# Side-chain swaps in a nanobody against a VapC45 PIN-like protein

The target is a VapC45 PIN-like domain-containing protein from Actinomycetes.

Target sequence: MKDAEVRFYFDADILGLAHVVCALRPDCTFPGDKGKKIKRHIRGECIVRETKTPDREWIPIVASRGWVAITRDADIQNHLSLLQLVQEFQLRLVTLTGSDAGTPSRQLGIVIPQWRNIESLVDRHGPLIIAATRTGFRHVDIEKAIEGIRSGRERRRGPRQTSTDPRLF

Starting nanobody, numbered sequentially along the chain: QVQLQESGGGLVQAGGSLRLSCAASERFSSDNIMGWYRQAPGKEREFVATINGLGDTSYADSVKGRFTISRDNAKNTVYLQMNSLKPEDTAVYYCAAYVITDRSLSTYWGQGTQVTVSS

This is the structural model for those sequences.
């Protein structure tokens, strides 16, 4: 028996998919995973104990472990807080997107054909975001996305208004 | 319990350089993340740069190409080299450490060091 080396983390937004994949692969985990014996490997309990763990908390943990995170976000280019956290903590993130990302069976229809590409991210440095569909595997330009959101807000509001940053203590 | 102490701040003319240091009271494991943040008067604290235990770095767009984060694990110290400084870089700079154990994430902050860039 060997301890499994976890490489991939499936976020709470795709727990249905996570249970299927993590039952078959000892190198994948998810929040609240109690561990599992798979063939000759034992996967331990996930350090992220709760499915309700906020992005601000799980992202530093997952990034520090060197894990590639997998999630679903239909509009990642407008999700400012996630974009900033990925940048801040150098997370490698794959987001399942498009019409195929709606259910666990369709999410499998993305992950299976893209798995070699997802696996290749283990050897890459963050920060990076990939938008994945059944047939596509596209880098999201994080800086351009953040700038686009900021520019849009400035045009709508006139001079920039200060907002509370949830990262302040 | 980790204590962080920043140094290297001061007054500098626009276009100049400063090097900030942040010494940690304890040695970190390789999976800890160190970073620099800054807060100008009347503004939110903002991300400047981070470095993880693998040496991966990330920078805010406003400082990319001008600032460099590095760490010396033997000295438990993280550095921020700030070149081509602008008046907009004027802020209190804070060091942060994200210490991850088997059970939790702990975040530690330094007291901050003032950087003032005059035009």
């Amino acid at each position: 028996m060997k301890d499994a080396e976890v490489r991939f983390y499936f976020d709470a937004d795709i727990l249905g998919l996570a249970h299927v994949v993590c039952a078959l692969r000892p190198d994948c985990t998810f929040p609240g995973d109690k561990g599992k014996k798979i063939k000759r490997h034992i996967r331990g309990e996930c350090i992220v104990r709760e499915t309700k763990t906020p992005d601000r908390e799980w992202i530093p943990i997952v990034a520090s472990r060197g894990w590639v995170a997998i999630t679903r976000d239909a509009d990642i280019q407008n999700h400012l807080s996630l974009l900033q956290l990925v940048q801040e903590f150098q997370l490698r993130l794959v987001t399942l997107t498009g019409s195929d990302a709606g259910t666990p069976s369709r999410q499998l229809g993305i992950v299976i054909p893209q798995w070699r590409n997802i696996e290749s991210l283990v050897d890459r440095h963050g920060p990076l975001i990939i938008a994945a569909t059944r047939t596509g595997f596209r880098h999201v330009d994080i800086e351009k996305a953040i700038e686009g959101i900021r520019s849009g807000r400035e045009r709508r509001r006139g001079p920039r208004q200060t907002s509370t940053d949830p990262r302040l203590f | 319990q980790v204590q962080l102490q920043e140094s290297g701040g001061g007054l500098v003319q626009a276009g100049g350089s400063l090097r900030l240091s942040c010494a940690a009271s304890e040695r970190f494991s390789s999976d800890n993340i160190m970073g620099w943040y800054r807060q100008a008067p009347g503004k939110e604290r903002e991300f400047v740069a981070t470095i993880n235990g693998l040496g991966d770095t990330s920078y805010a767009d406003s400082v990319k190409g001008r600032f460099t984060i590095s760490r010396d694990n033997a000295k438990n110290t993280v550095y921020l080299q700030m070149n081509s400084l602008k008046p907009e870089d004027t802020a209190v700079y804070y060091c942060a450490a994200y210490v991850i154990t088997d059970r939790s994430l702990s975040t530690y902050w330094g007291q901050g060091t003032q950087v003032t860039v005059s035009s």

All structures and binding effects described here come from computation, not measurement.

## 1. S58P+L105I

In the nanobody's CDR2 loop, Ser58 hydrogen-bonds to the backbone of target Gln87 and rests against Gln90. Leu105, in CDR3, lies on target Pro60 and Ile61.

With S58P+L105I, computed binding goes down, so the starting design remains the parent, the best design so far. No reliable bound structure emerges. Proline cannot donate serine's hydrogen bond, and isoleucine branches closer to the backbone than leucine, so either swap could be responsible.

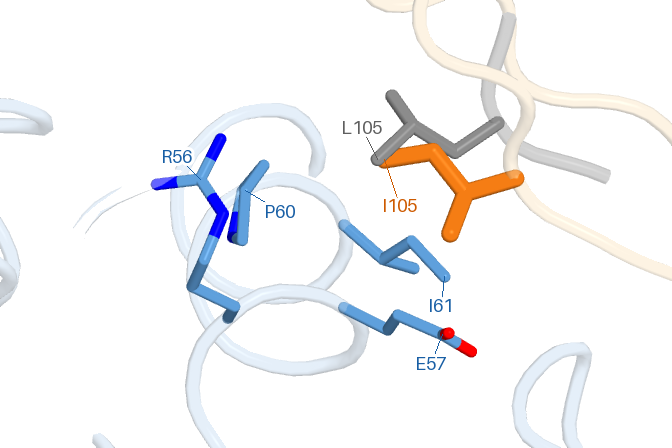
L105I beside target Arg56, Glu57, Pro60 and Ile61, with the old side chain gray, the new one orange and target residues blue. The close-ups each come from a single predicted structure, whose polar contacts are dashed; the discussion ignores those that don't recur across predictions.

## 2. S58Y+I100V

S58Y puts an aromatic ring where serine meets target Gln87 and Gln90, while I100V shortens a CDR3 side chain that touches target Ile61.

This design scores far above the parent and replaces it. Tyr58 hydrogen-bonds to target Gln87 and lies against Gln87, Gln90 and Pro127, and Val100 touches target Ile47 as well as Ile61. The nanobody shifts, its Ile33 trading target Pro60 for Ala63. Broader contact in CDR2 and less bulk in CDR3 may seat it better, though this design cannot separate the two.

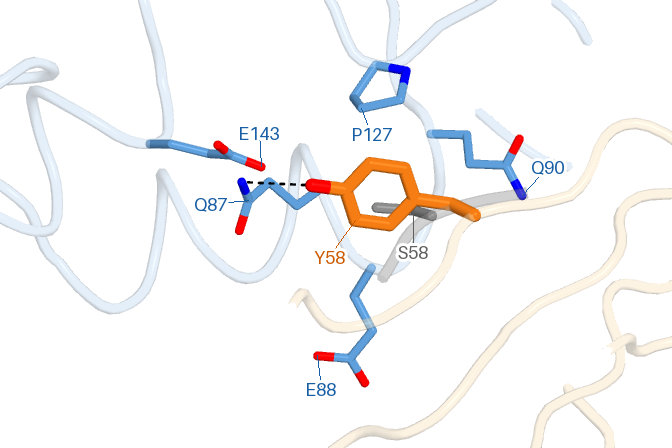
S58Y with target Gln87, Gln90 and Pro127.

## 3. Y98F

Tyr98 in CDR3 leans on target Phe89, and Y98F removes only its hydroxyl.

The swap is predicted to be neutral, and the parent keeps tyrosine. Phe98 still meets target Phe89, suggesting that the ring matters more than the hydroxyl.

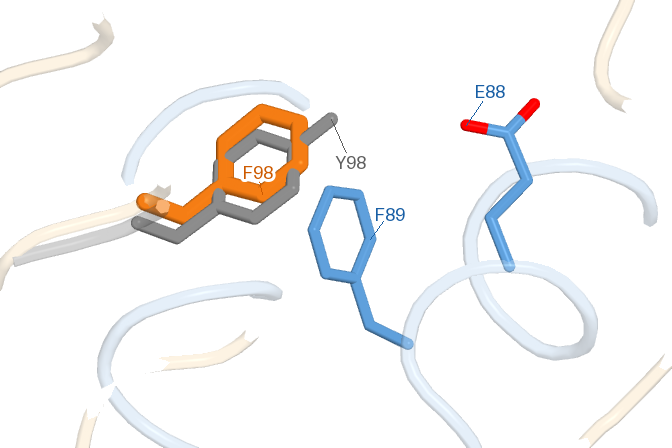
Y98F next to target Glu88 and Phe89.

## 4. D102Y

D102Y replaces a CDR3 aspartate that forms a backbone hydrogen bond with target Arg49.

The design scores below the parent. Tyr102 only grazes target Ile47 and Arg49, and the hydrogen bond is gone. Even a backbone bond can depend on the side chain: aspartate may shape the loop suitably, and its negative charge may suit the nearby arginine.

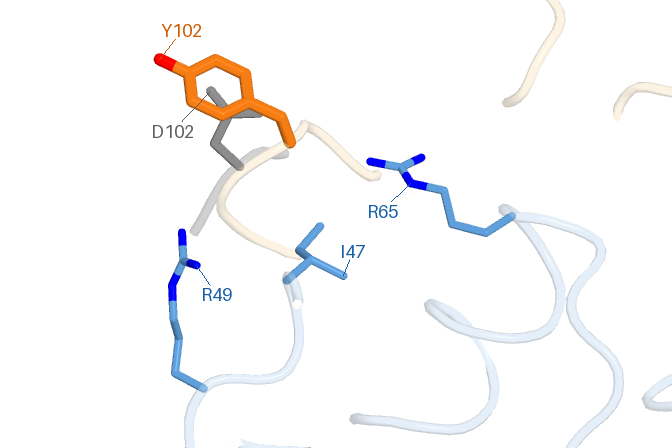
D102Y near target Ile47, Arg49 and Arg65.

## 5. Y58W

The parent's Tyr58 hydrogen-bonds to target Gln87 and covers Gln90 and Pro127. Y58W gives it a larger ring system.

Computed binding goes down sharply. Trp58 touches the same residues without the hydrogen bond, and nanobody Tyr37 and Thr50 no longer fit snugly against target Glu88. The extra bulk probably disturbs neighboring contacts.

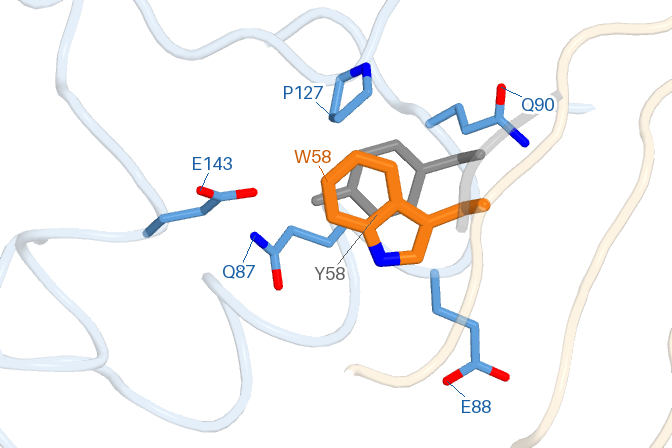
Y58W among target Gln87, Glu88, Gln90 and Pro127.

## 6. Y98I+T101V

Both swaps lie in CDR3, where Tyr98 contacts target Phe89 and Thr101 just brushes target Ile47 and Arg65.

The pair is predicted to be highly damaging. The complex is too uncertain to show new contacts. Losing the aromatic partner for target Phe89 is a plausible cause, but T101V may contribute.

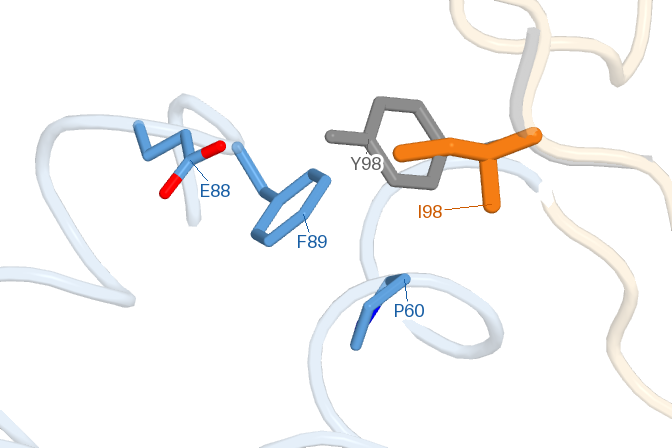
Y98I with target Pro60, Glu88 and Phe89.

## 7. V100Q

V100Q places a longer, polar side chain where the nanobody's valine sits against target Ile47 and Ile61.

This swap is predicted to weaken binding greatly, and the nanobody cannot be placed with confidence. An amide is probably a poor match for two isoleucines, whose side chains offer it no hydrogen bonds.

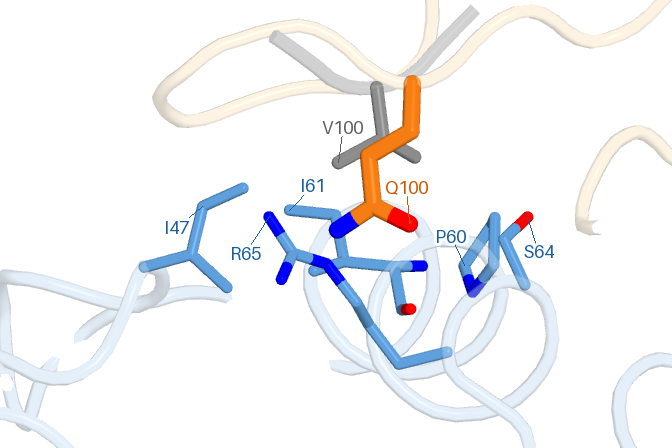
V100Q near target Ile47, Ile61 and Arg65.

## 8. Y58K

Y58K exchanges the CDR2 ring lying across target Gln87, Gln90 and Pro127 for a flexible, positively charged chain.

The result scores far below the parent and yields no dependable binding geometry. Lysine can donate hydrogen bonds, but it likely cannot replace tyrosine's flat surface and firmly positioned hydroxyl.

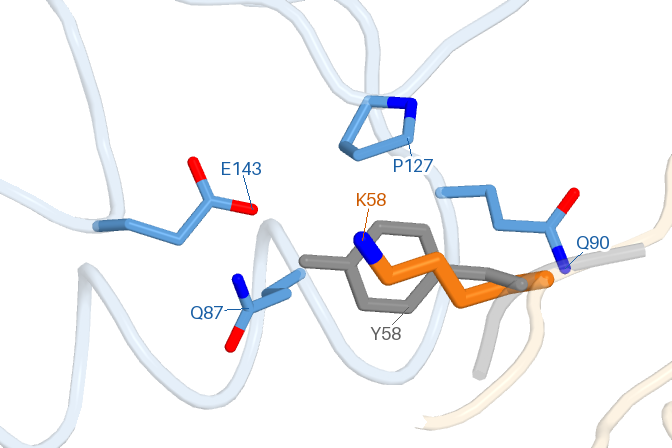
Y58K beside target Gln87, Gln90, Pro127 and Glu143.

## 9. T57Y+Y58F

T57Y enlarges a CDR2 residue in faint contact with target Gln90. Next door, Y58F removes the hydroxyl from the tyrosine that hydrogen-bonds to target Gln87.

Together they are predicted to be strongly deleterious. Tyr57 adds no substantial contact, while Phe58 keeps the ring's packing but lacks the hydrogen bond. That missing bond may explain the drop, although a cost from Tyr57 cannot be excluded.

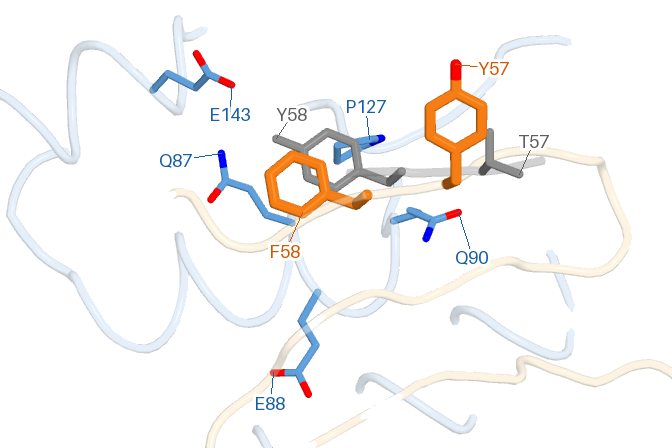
T57Y+Y58F with target Gln87, Gln90 and Pro127.

## 10. N32T

N32T alters a CDR1 residue with no lasting target contact. It sits between nanobody Asp31 and Ile33, which both reach the target.

Computed binding goes up by a wide margin, and this design, carrying N32T+S58Y+I100V, becomes the parent. Thr32 has no lasting contact either, so contacts do not explain the gain. Threonine's branched side chain might steady the loop that presents its neighbors.

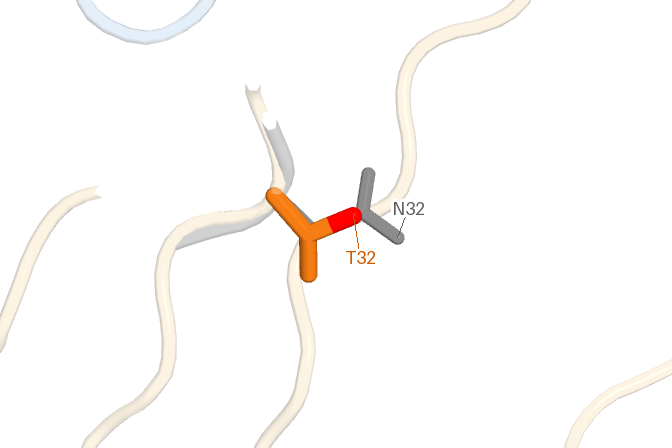
N32T, with no target residue close enough to be drawn.

## 11. I33L+T101R

Ile33 in CDR1 nestles against target Ala63, Ser64 and Phe89, while Thr101 in CDR3 skims target Ile47 and Arg65. I33L moves a branch point, and T101R adds length and charge.

The combination scores far below the parent. Leu33 retains only target Phe89, Arg101 finds no stable partner, and nanobody Val100 loses target Ile47. Poorer fit in either loop could account for the result.

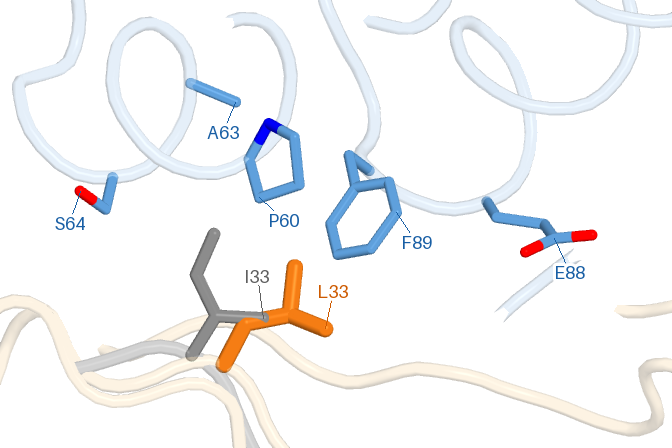
I33L near target Ala63, Ser64 and Phe89.

## 12. Y98D

Y98D substitutes a short, acidic side chain for the CDR3 ring resting on target Phe89.

Computed binding goes down steeply, leaving no trustworthy model of the complex. Aspartate would remove the ring contact and bring negative charge to a nonpolar spot near target Glu88, both likely unfavorable.

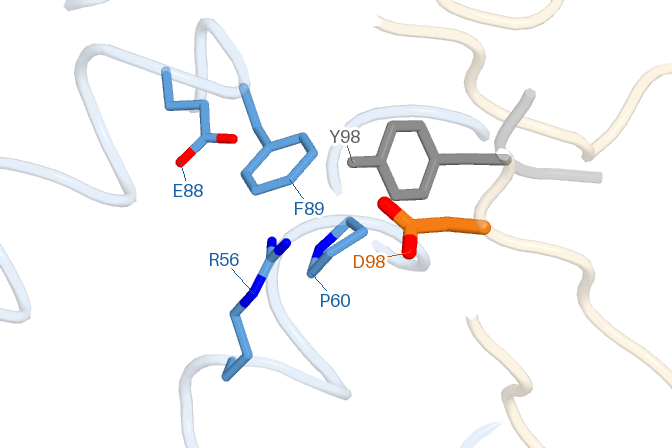
Y98D with target Arg56, Pro60, Glu88 and Phe89.

## 13. V100I

In the current parent, Val100 contacts target Ile47, Ile61 and Arg65. V100I restores the starting residue, which is one carbon larger.

The swap is predicted to be severely damaging. Ile100 meets target Pro60 and Ile61 instead. Nanobody Ile33 loses target Ala63 and Ser64, and nanobody Tyr37 loses its packing against target Glu88. This single swap shows that valine matters in its own right, probably because its smaller size lets the surrounding surfaces close up.

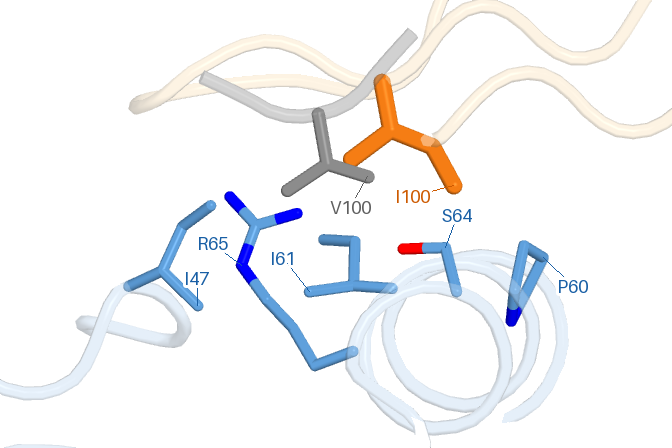
V100I among target Ile47, Pro60, Ile61, Ser64 and Arg65.

## 14. Y58H

Y58H puts a smaller, polar ring in place of the tyrosine that bonds to target Gln87 and lies on Gln90 and Pro127.

Histidine is predicted to weaken binding markedly. His58 keeps the same neighbors but forms no hydrogen bond to target Gln87, perhaps for lack of reach. As with tryptophan, ring contact alone appears insufficient.

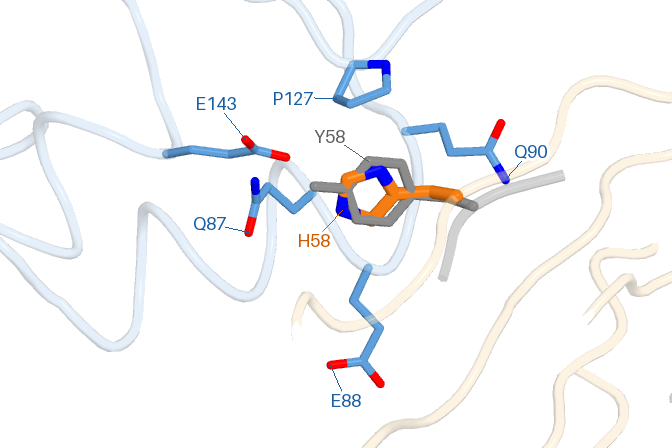
Y58H beside target Gln87, Gln90 and Pro127.

## 15. T50V

Thr50 in CDR2 presses against target Glu88 and hydrogen-bonds to that residue's backbone and to target Gln90. T50V replaces its hydroxyl with a methyl group.

This design scores far below the parent, and its placement on the target is uncertain. Because valine has nearly the same shape as threonine, lost hydrogen bonding is the likeliest reason.

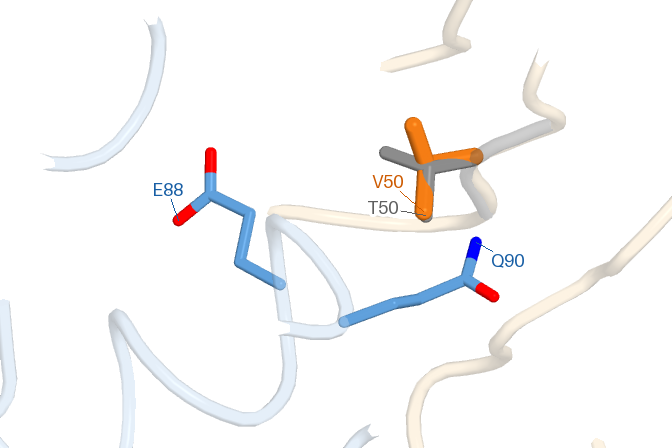
T50V laid onto the parent's pose, with target Glu88 and Gln90.

## 16. I33M+T57H

I33M gives a flexible, unbranched chain to the CDR1 position touching target Ala63, Ser64 and Phe89. T57H adds a ring where CDR2 only grazes target Gln90.

The two swaps are predicted to be highly deleterious. Met33 keeps target Ser64 and Phe89 but loses Ala63, and His57 stays peripheral. Methionine may fit less well than compact isoleucine, though neither swap is tested alone.

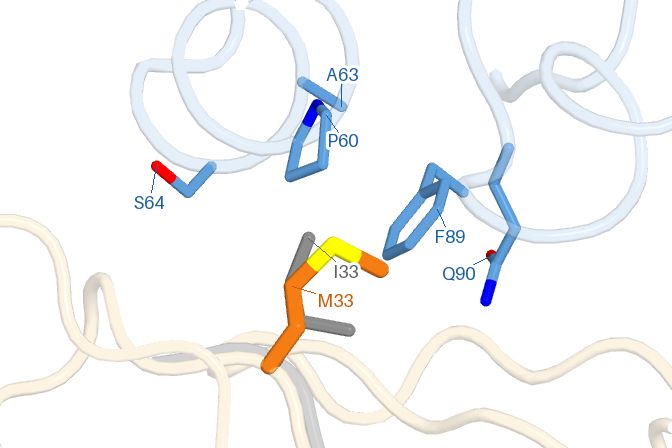
I33M with target Ala63, Ser64 and Phe89.

## 17. S104G

Ser104 in CDR3 makes only glancing contact with target Ile47. S104G removes its side chain.

The swap is predicted to strengthen binding and is carried into a new parent. Gly104 lightly touches target Ile47 and Ile61, and nanobody Tyr98 gains contact with target Pro60. Glycine's backbone freedom may let the loop settle closer to the target.

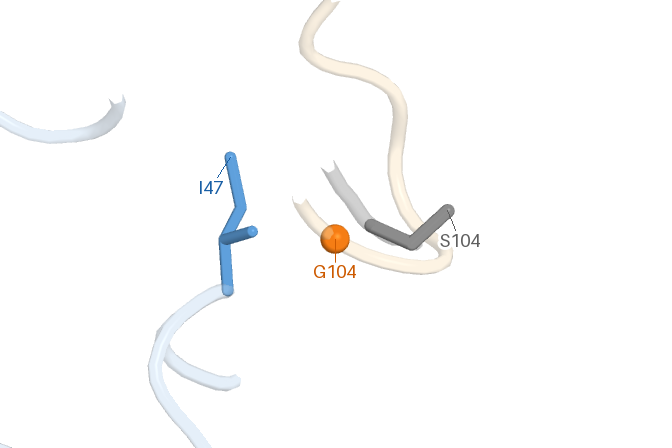
S104G next to target Ile47.

## 18. I33A

I33A trims to a methyl group the CDR1 side chain that meets target Ala63, Ser64 and Phe89.

Computed binding goes down, and the parent stays. Ala33 has no persistent target contact, nanobody Tyr98 loses target Pro60, and nanobody Val100 loses target Ile47 and Arg65. Isoleucine thus seems to support CDR3's fit as well as supplying its own contacts.

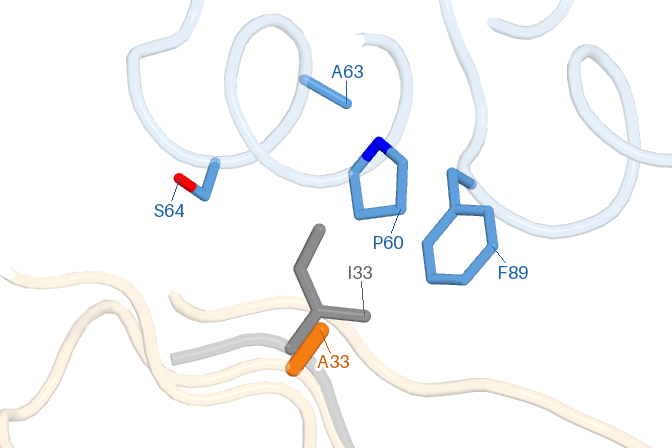
I33A near target Pro60, Ala63, Ser64 and Phe89.

## What this target wants from a binder

The best design overall is design 17, which carries N32T+S58Y+I100V+S104G. It scores far above the start, with a confidently predicted interface.

Final sequence: QVQLQESGGGLVQAGGSLRLSCAASERFSSDTIMGWYRQAPGKEREFVATINGLGDTYYADSVKGRFTISRDNAKNTVYLQMNSLKPEDTAVYYCAAYVVTDRGLSTYWGQGTQVTVSS

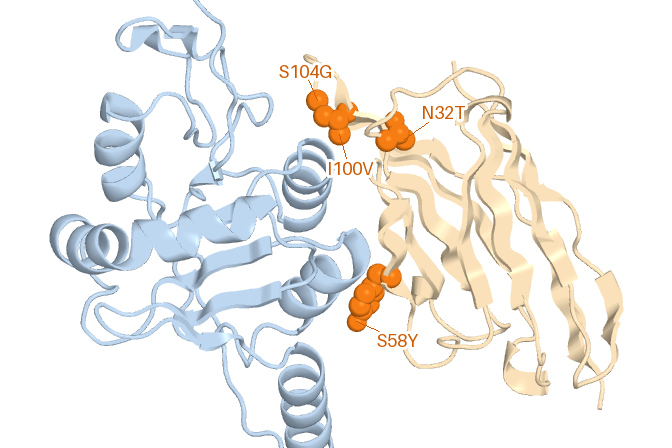
The final complex, with the target pale blue, the nanobody pale orange and side chains that differ from the start as orange spheres.

Around target Gln87, Glu88 and Gln90, the predictions favor well-placed hydroxyls: tyrosine at nanobody position 58, combining a ring with a hydrogen bond, and threonine at 50. Framework Tyr37, never varied, also bonds to target Glu88.

On the largely nonpolar surface formed by target Ile47, Pro60, Ile61, Ala63 and Phe89, they favor closely matched shapes: isoleucine at nanobody position 33, valine at 100, and tyrosine or phenylalanine at 98. Nanobody Thr32 and Gly104 are preferred despite little direct contact, possibly through loop shape.

The predictions also favor keeping nanobody Asp102 beside target Arg49. Nanobody Asp31, Asp56 and Lys64 make modelled polar contacts with target Arg65, His125 and Glu143, respectively, but their importance is untested.

For predicted binding, the swaps to avoid are those that remove the hydrogen bonds at nanobody positions 50 and 58, take the ring from 98, enlarge 100 or shrink 33.